# Reviewing a minibinder against a VapC family toxin

The target was a type II toxin-antitoxin system VapC family toxin from a Chloroflexota bacterium.

Target sequence: MATSNSNGQDAKVFDFTSALPFTIYWDANFILNSVYERGRWHAECVAFGTRLDQSETISYVSTLALDEVWFSLLQLLIHDDYPDTSFWRIVNADSSVIKNYINRLEQITNDIYNNPRVRVISVGSRAPLRALKHMREFYLLPRDALHLATMRQRKIKHLVTTDADFLPATGISIYTCNPKLFKR

Starting minibinder, 65 residues: MDPRRRFEILEEIDEALERIDLDLMSEALLDEFFATKERFARGDDSAYARLVALLREMVEISRRQ

Predicted starting complex, target first:
């Protein structure tokens, strides 16, 4: 078990200095850490993203990941501006507050669409049926199961994430900077 | 082939795949298509004709639904 977790059926885990694959799928938390300066893994994810941009690796981002990034970043930015009030209380009191952040979300989204090494892809109308099988087999939460279903449809076998929830997924390899994913 | 033209072709293929229901394709067809796509992307220009043929087959399967 030199390169995998304790059960031998888990995903293989690589650090951000490892040899790069031909294709790689981006989890939302990788994107979020790359764009949110206060993110726990910001420096590491920015450095890996730069390494990918300077390589021949083709990166894939789903529309599901974009939705996750937008929602999470809104929560983080609103919390930064209103640290004593919950996100839902702020937005429910005045939904127009969202427009103060839309330019930031647009810039991040445009940077992804304009990156020549990155392809934005759809989830697909039948991905939920495949995702339910992944939830049953790997006990993934629905969003993670949809990511797995999406990347497998395109035969993408490498995932960049800081999330340990993907470790049970056999047949994929994970690139990460989170030391908890390397525990035996 | 010119690397910029190869890149443009791969971009067009990825865009075309967004309009194709890949769930209608057999596993064997998907395996061959993506393996052929990878060969082309890595500089094997002899894979291009097969890649186009496989893509046209996938488009036709998708249109029959």
């Amino acid at each position: 078990m030199a390169t995998s977790n304790s059960n031998g059926q888990d995903a293989k885990v690589f650090d951000f200095t490892s040899a790069l694959p031909f294709t790689i799928y981006w989890d939302a938390n990788f994107i979020l850490n790359s764009v949110y300066e206060r993110g726990r893994w910001h420096a590491e994810c920015v450095a890996f993203g730069t390494r990918l941009d300077q390589s021949e690796t083709i990166s894939y981002v789903s529309t599901l990941a974009l939705d996750e990034v937008w929602f999470s970043l809104l929560q983080l930015l609103i919390h930064d501006d209103y640290p004593d009030t919950s996100f839902w209380r702020i937005v429910n009191a005045d939904s127009s507050v969202i427009k103060n952040y839309i330019n930031r979300l647009e810039q991040i989204t445009n940077d992804i669409y304009n990156n020549p090494r990155v392809r934005v892809i759809s989830v697909g109308s039948r991905a939920p049926l495949r995702a339910l099988k992944h939830m049953r087999e790997f006990y993934l939460l629905p969003r993670d199961a949809l990511h797995l279903a999406t990347m497998r449809q395109r035969k993408i076998k490498h995932l960049v994430t800081t999330d340990a929830d993907f470790l049970p997924a056999t047949g994929i390899s994970i690139y990460t900077c989170n030391p908890k994913l390397f525990k035996r | 082939m010119d690397p910029r033209r190869r890149f443009e072709i791969l971009e067009e293929i990825d865009e075309a795949l967004e309009r194709i229901d890949l769930d209608l394709m057999s596993e064997a067809l998907l395996d061959e298509f993506f393996a052929t796509k990878e060969r082309f992307a890595r500089g094997d220009d002899s894979a291009y004709a097969r890649l186009v043929a496989l893509l046209r087959e996938m488009v036709e399967i998708s249109r029959r639904q």

The target site comprised strand residues T23, I58, Y60, R119 and I121, helix residues R126, R130, Q153 and R154, and loop residues F22, S55, E56, R117, S122 and K155. All structures and binding effects here were computed, not measured.

Mutations always refer to the binder. The starting design, which had no reliable placement on the target, served as the first running best.

## 1. D23Q and R42D

D23Q neutralized an acid in the binder's loop, and R42D reversed a charge in helix 2. Neither original residue had known contacts. Grafting the pair onto the running best loosened its predicted grip. The variant also lacked a reliable placement, leaving no structural explanation.

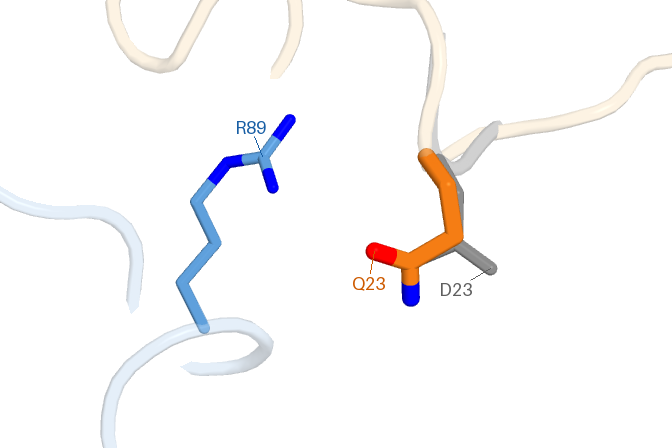
D23Q near target R89, with the old binder laid onto the new pose, the old side chain gray, the new one orange and target residues blue. In every panel, a dashed line is a polar contact in that particular model; only those that persist from model to model count as bonds in the text.

## 2. D21Y and F34D

D21Y put an aromatic ring in the loop, while F34D exchanged a helix 2 ring for an acid. According to the structural model, these mutations decreased binding. No dependable pose emerged, although aspartate generally suits a helix poorly.

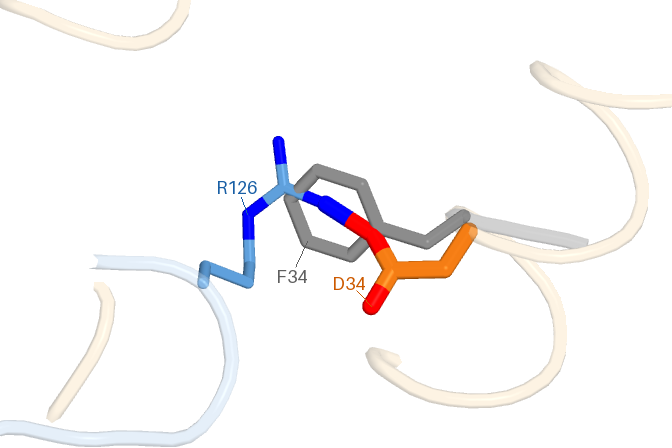
F34D near target R126, with the old binder laid onto the new pose.

## 3. L22F and R42W

L22F in the loop and R42W in helix 2 both introduced bulky aromatics. With both included, the binder was predicted to underperform the running best. Its position stayed too uncertain to show why.

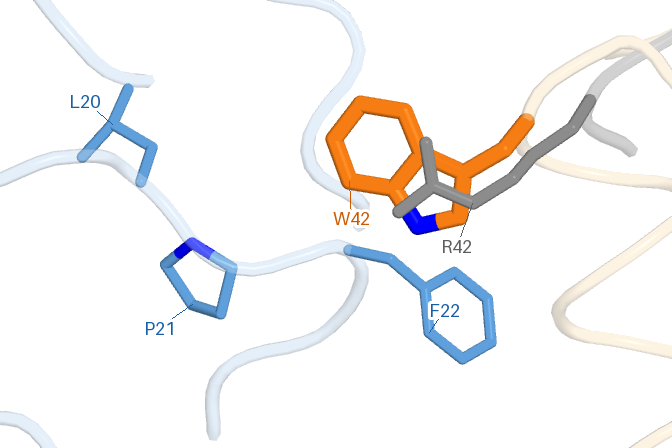
R42W beside target L20, P21 and F22.

## 4. E27A and E38P

E27A and E38P removed acids from helix 2. Swapped into the running best, they impaired predicted binding. Contacts remained unresolved, but proline lacks a backbone amide hydrogen and may have disturbed the helix.

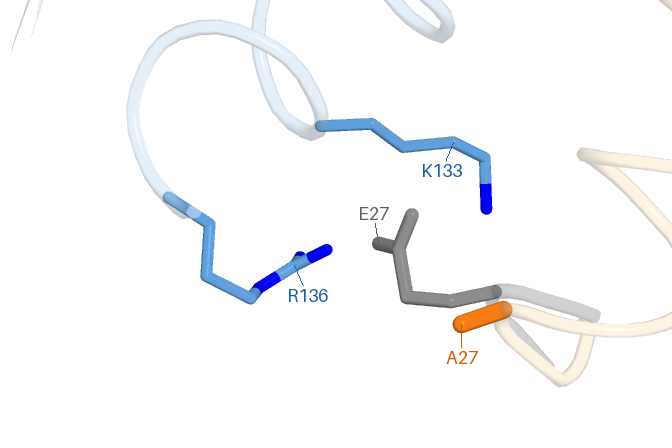
E27A near target K133 and R136, with the old binder laid onto the new pose.

## 5. D23Y and E27N

D23Y in the loop and E27N in helix 2 replaced acids with neutral residues. Grafting them on weakened the modelled hold on the target. There was still no trustworthy pose, though losing negative charge could plausibly hurt at an arginine-rich site.

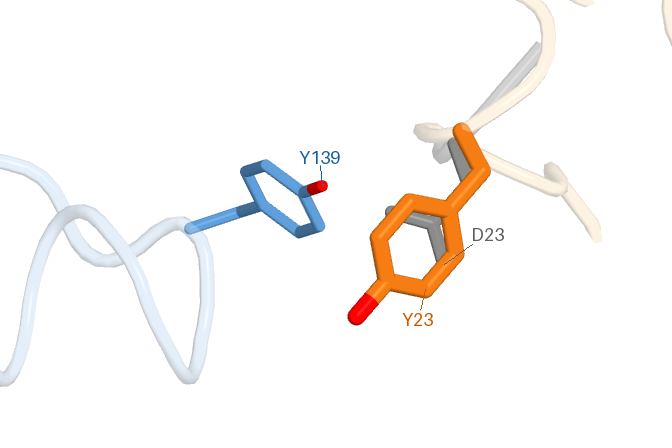
D23Y near target Y139, with the old binder laid onto the new pose.

## 6. D23S and L24H

D23S shortened and neutralized one loop residue, and L24H made its neighbor more polar. According to the model, binding decreased. The placement was again ambiguous, so no contact could be blamed.

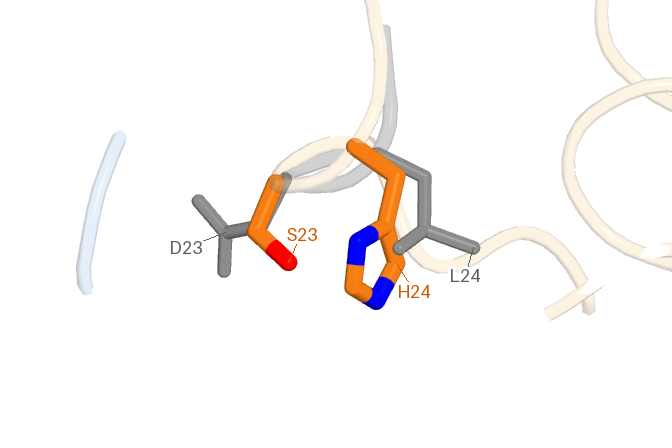
D23S and L24H, with the old binder laid onto the new pose and no target residue close enough to draw.

## 7. D14E and E38A

D14E lengthened an acid in helix 1, and E38A removed one from helix 2. Carrying both, the binder was expected to fall behind the running best. Without a credible pose, the cause stayed open.

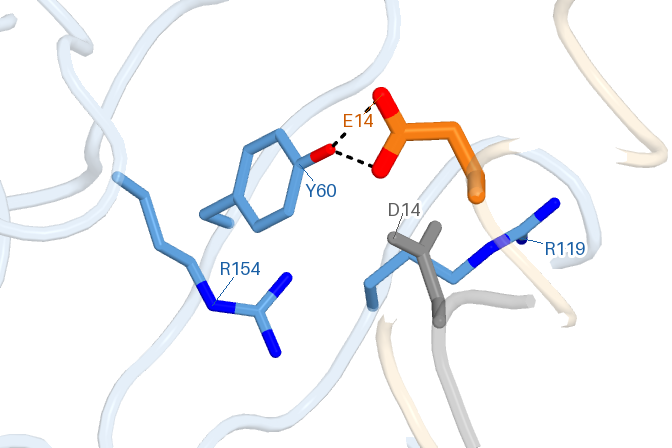
D14E beside target Y60, R119 and R154.

## 8. D31E and R42Q

In helix 2, D31E lengthened an acid and R42Q replaced a positive charge with an amide. Swapped in, they left predicted binding about the same. The pose remained unsettled, and the starting design stayed the running best.

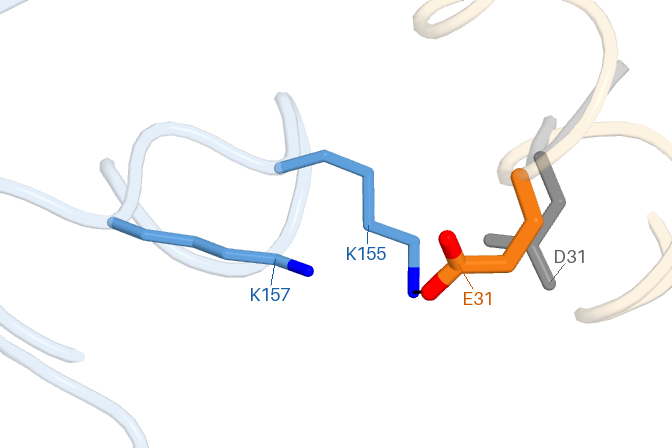
D31E beside target K155 and K157.

## 9. L30K and A41H

L30K and A41H put polar side chains at hydrophobic positions in helix 2, neither with known contacts. Grafting them onto the running best greatly improved its predicted grip, and both were carried forward.

The binder now had a well-defined pose. Its K30 hydrogen-bonded to target Q153, while H41 lay against target F22 and I58 and hydrogen-bonded to the backbone of E56. Histidine can cover a hydrophobic patch while satisfying a polar group at its edge. Anchoring helix 2 at separate points probably settled the pose, though neither mutation was tested alone.

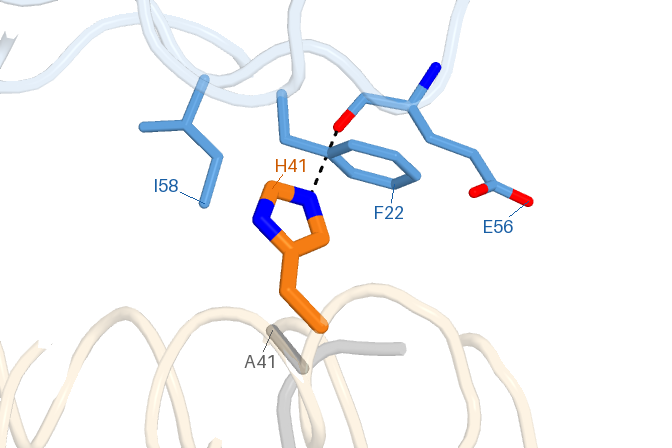
A41H beside target F22, E56 and I58.

## 10. F7Y and F34R

F7Y added a hydroxyl to a helix 1 ring that rested on target E56, I58 and R117. F34R put a positive charge in helix 2, where phenylalanine lay along target R154 and K155. According to the model, binding decreased sharply.

The defined pose was lost. Phenylalanine can cover the hydrocarbon stems of basic side chains, whereas arginine might be repelled by their tips. The new hydroxyl may also have fitted poorly.

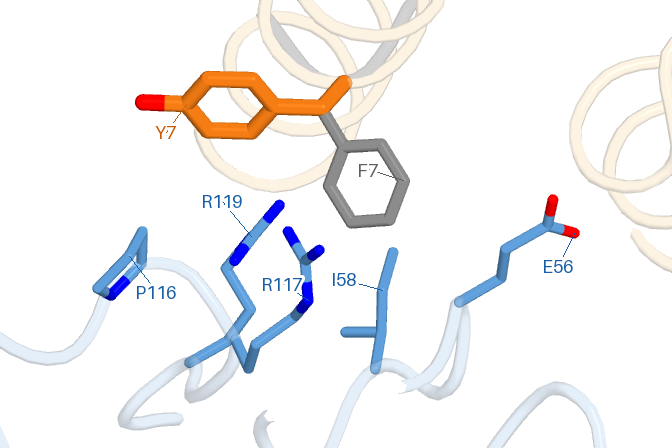
F7Y near target E56, I58, P116, R117 and R119, with the variant laid onto the earlier design's pose.

## 11. K30L and H41L

K30L restored the original leucine in place of the lysine bonded to target Q153. H41L replaced the histidine that met target F22, I58 and the E56 backbone. With both included, the binder was predicted to fall far short of the running best.

Binder L41 still covered target F22 and I58, and L30 only grazed Q153 and K155. Neither kept its hydrogen bond. Elsewhere, binder F7 lost contact with target E56, and binder D23 lost its bond to target Q153, which bonded instead to the binder's L22 backbone. Hydrophobic contact alone apparently could not replace these polar anchors.

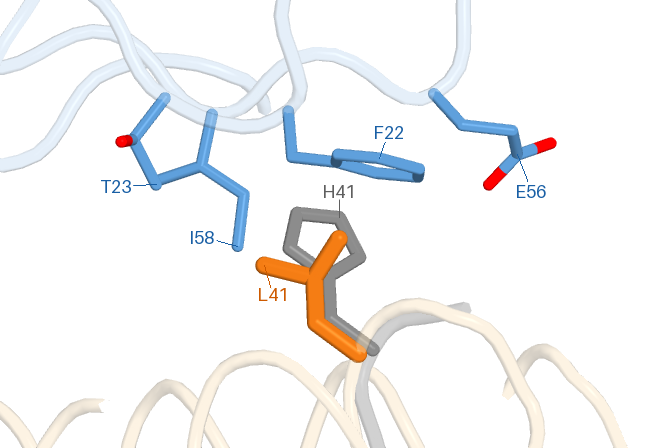
H41L beside target F22, T23, E56 and I58.

## 12. P3R and E11A

In helix 1, P3R replaced a proline with no consistent target contact, and E11A trimmed a glutamate lying against target R119. Swapped into the running best, the pair strongly boosted predicted binding and was carried forward.

Binder R3 lay against target E56 and formed a salt bridge with it, despite the nearby positive charge of R117. Binder A11 only brushed target R119. The new bridge may have secured the start of the helix, and alanine favors helical structure, but their shares of the gain were not separated.

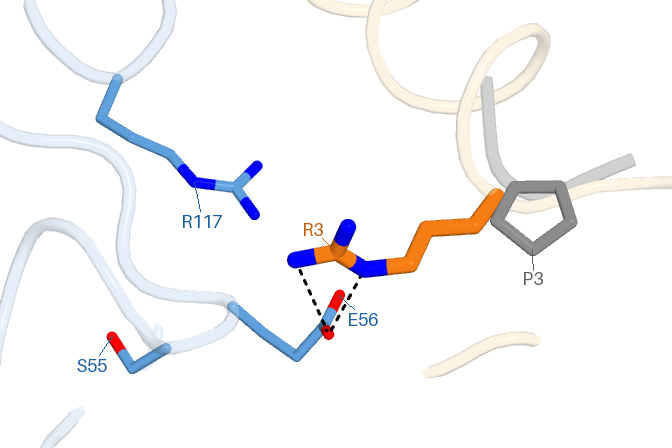
P3R beside target S55, E56 and R117.

## 13. L22I and E38D

L22I reshaped a loop residue that rested on target Q153. E38D shortened a helix 2 acid that scarcely reached target F22. Grafting them on greatly loosened the predicted grip.

Both contacts persisted, but binder K30 lost its hydrogen bond to target Q153 and sat near the like-charged R130. Isoleucine's branching or aspartate's weaker helix preference may have shifted the geometry. The contacts at the mutated positions did not themselves explain the loss.

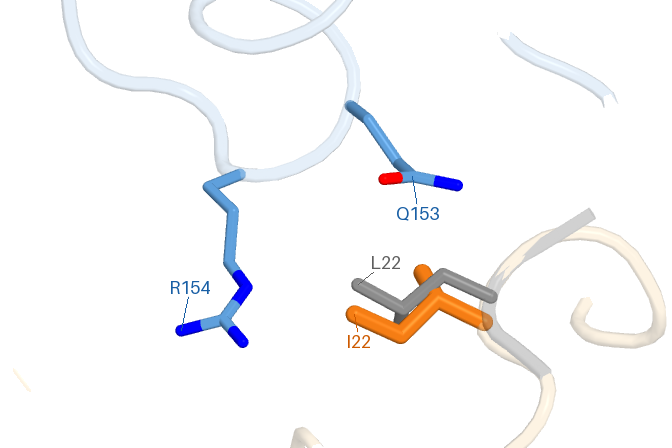
L22I beside target Q153 and R154.

## 14. D14A and D23A

D14A removed a helix 1 acid that nestled against target Y60 and R119, hydrogen-bonded to Y60 and formed salt bridges with R119 and R154. D23A removed a loop acid that leaned on target R126, paired with R130 and hydrogen-bonded to Q153. According to the model, binding fell steeply.

No reliable pose remained. Alanine offers neither charge nor side-chain hydrogen bonds, so the variant probably lost its hold on both basic patches.

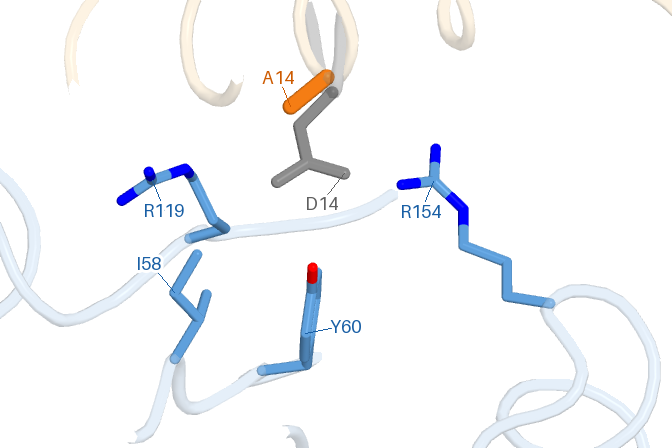
D14A near target I58, Y60, R119 and R154, with the variant laid onto the earlier design's pose.

## 15. F7L and D14S

F7L removed the ring lying on target E56, I58 and R117. D14S neutralized the acid held by target Y60, R119 and R154. With these mutations, the binder was expected to trail the running best by a wide margin.

Its placement became uncertain. Serine cannot form salt bridges, and leucine lacks a flat aromatic face, so either could have contributed. The charge-preserving D14E had also accompanied a predicted loss, hinting that length mattered too, although that variant had a second mutation and no reliable pose.

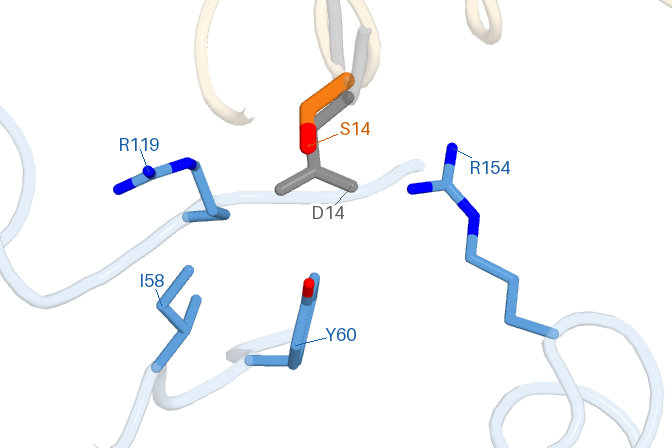
D14S near target I58, Y60, R119 and R154, with the variant laid onto the earlier design's pose.

## 16. E27W and H41M

In helix 2, E27W replaced an acid that formed a salt bridge with target K155. H41M replaced the histidine against target F22, I58 and the E56 backbone. Swapped in, they severely impaired predicted binding.

The model no longer settled on a pose. Tryptophan could not keep the salt bridge, and methionine, like leucine, could not donate histidine's hydrogen bond. Both losses plausibly destabilized the docking of helix 2.

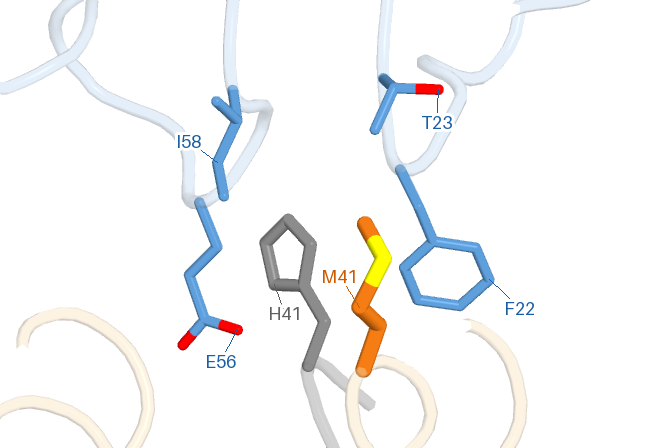
H41M beside target F22, T23, E56 and I58.

## 17. A11E and D23Y

A11E restored glutamate where alanine brushed target R119. D23Y replaced the loop acid that engaged target R126, R130 and Q153. Grafting them onto the running best loosened its predicted grip.

Binder E11 again lay against target R119. Binder Y23 kept contact with target R126 but lost the R130 salt bridge and Q153 hydrogen bond. Binder D21 gained a salt bridge with target R126, while binder K30 sat near the positive R130. Losing the acid at position 23 was a likely cause, consistent with every earlier replacement there, though the reversion may have contributed.

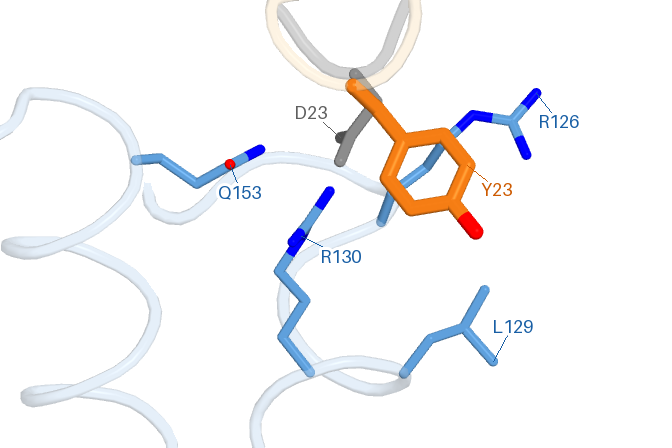
D23Y beside target R126, L129, R130 and Q153.

## The best design

Variant 12 was the best overall, carrying P3R, E11A, L30K and A41H. It had a well-defined modelled interface and was predicted to bind far better than the start.

Final sequence: MDRRRRFEILAEIDEALERIDLDLMSEALKDEFFATKERFHRGDDSAYARLVALLREMVEISRRQ

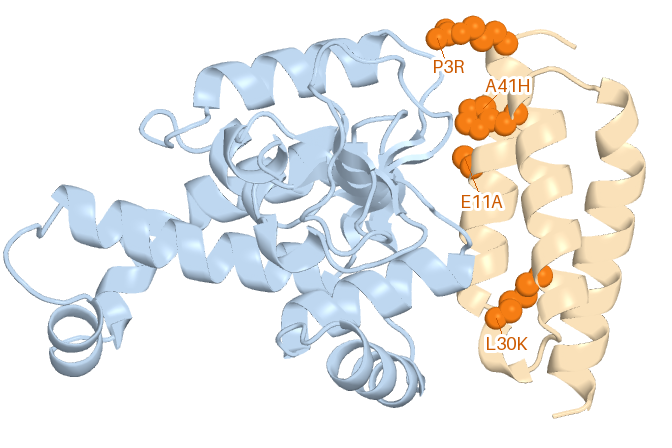
The whole final complex, with the target pale blue, the binder pale orange and side chains that differ from the start as orange spheres.

## What this target wants from a binder

The predictions favored acids facing the target's basic residues. Binder D14 engaged target Y60, R119 and R154, and binder D23 engaged target R126, R130 and Q153. Binder E27 and D31 paired with target K155. Binder E18, never varied, bridged to target R154, hydrogen-bonded to S122 and rested on I121.

They also favored hydrophobic cover, with binder F7 and L10 on target I58, binder L17 and F34 along target R154, and binder L22 on target Q153. Side chains that donate hydrogen bonds completed the interface: binder H41 at the target's F22, I58 and E56 backbone, binder K30 at target Q153, and binder K37 at target Y60. Binder R3 supplied a positive partner for target E56, and it arrived together with a small alanine at position 11.

The predictions argued against neutralizing binder positions 14, 23 or 27, replacing F7, charging position 34, or making positions 30 and 41 purely hydrophobic. Even the conservative L22I and E38D pair was costly. Because every variant changed two residues, these preferences are firmer for the combinations than for any single mutation.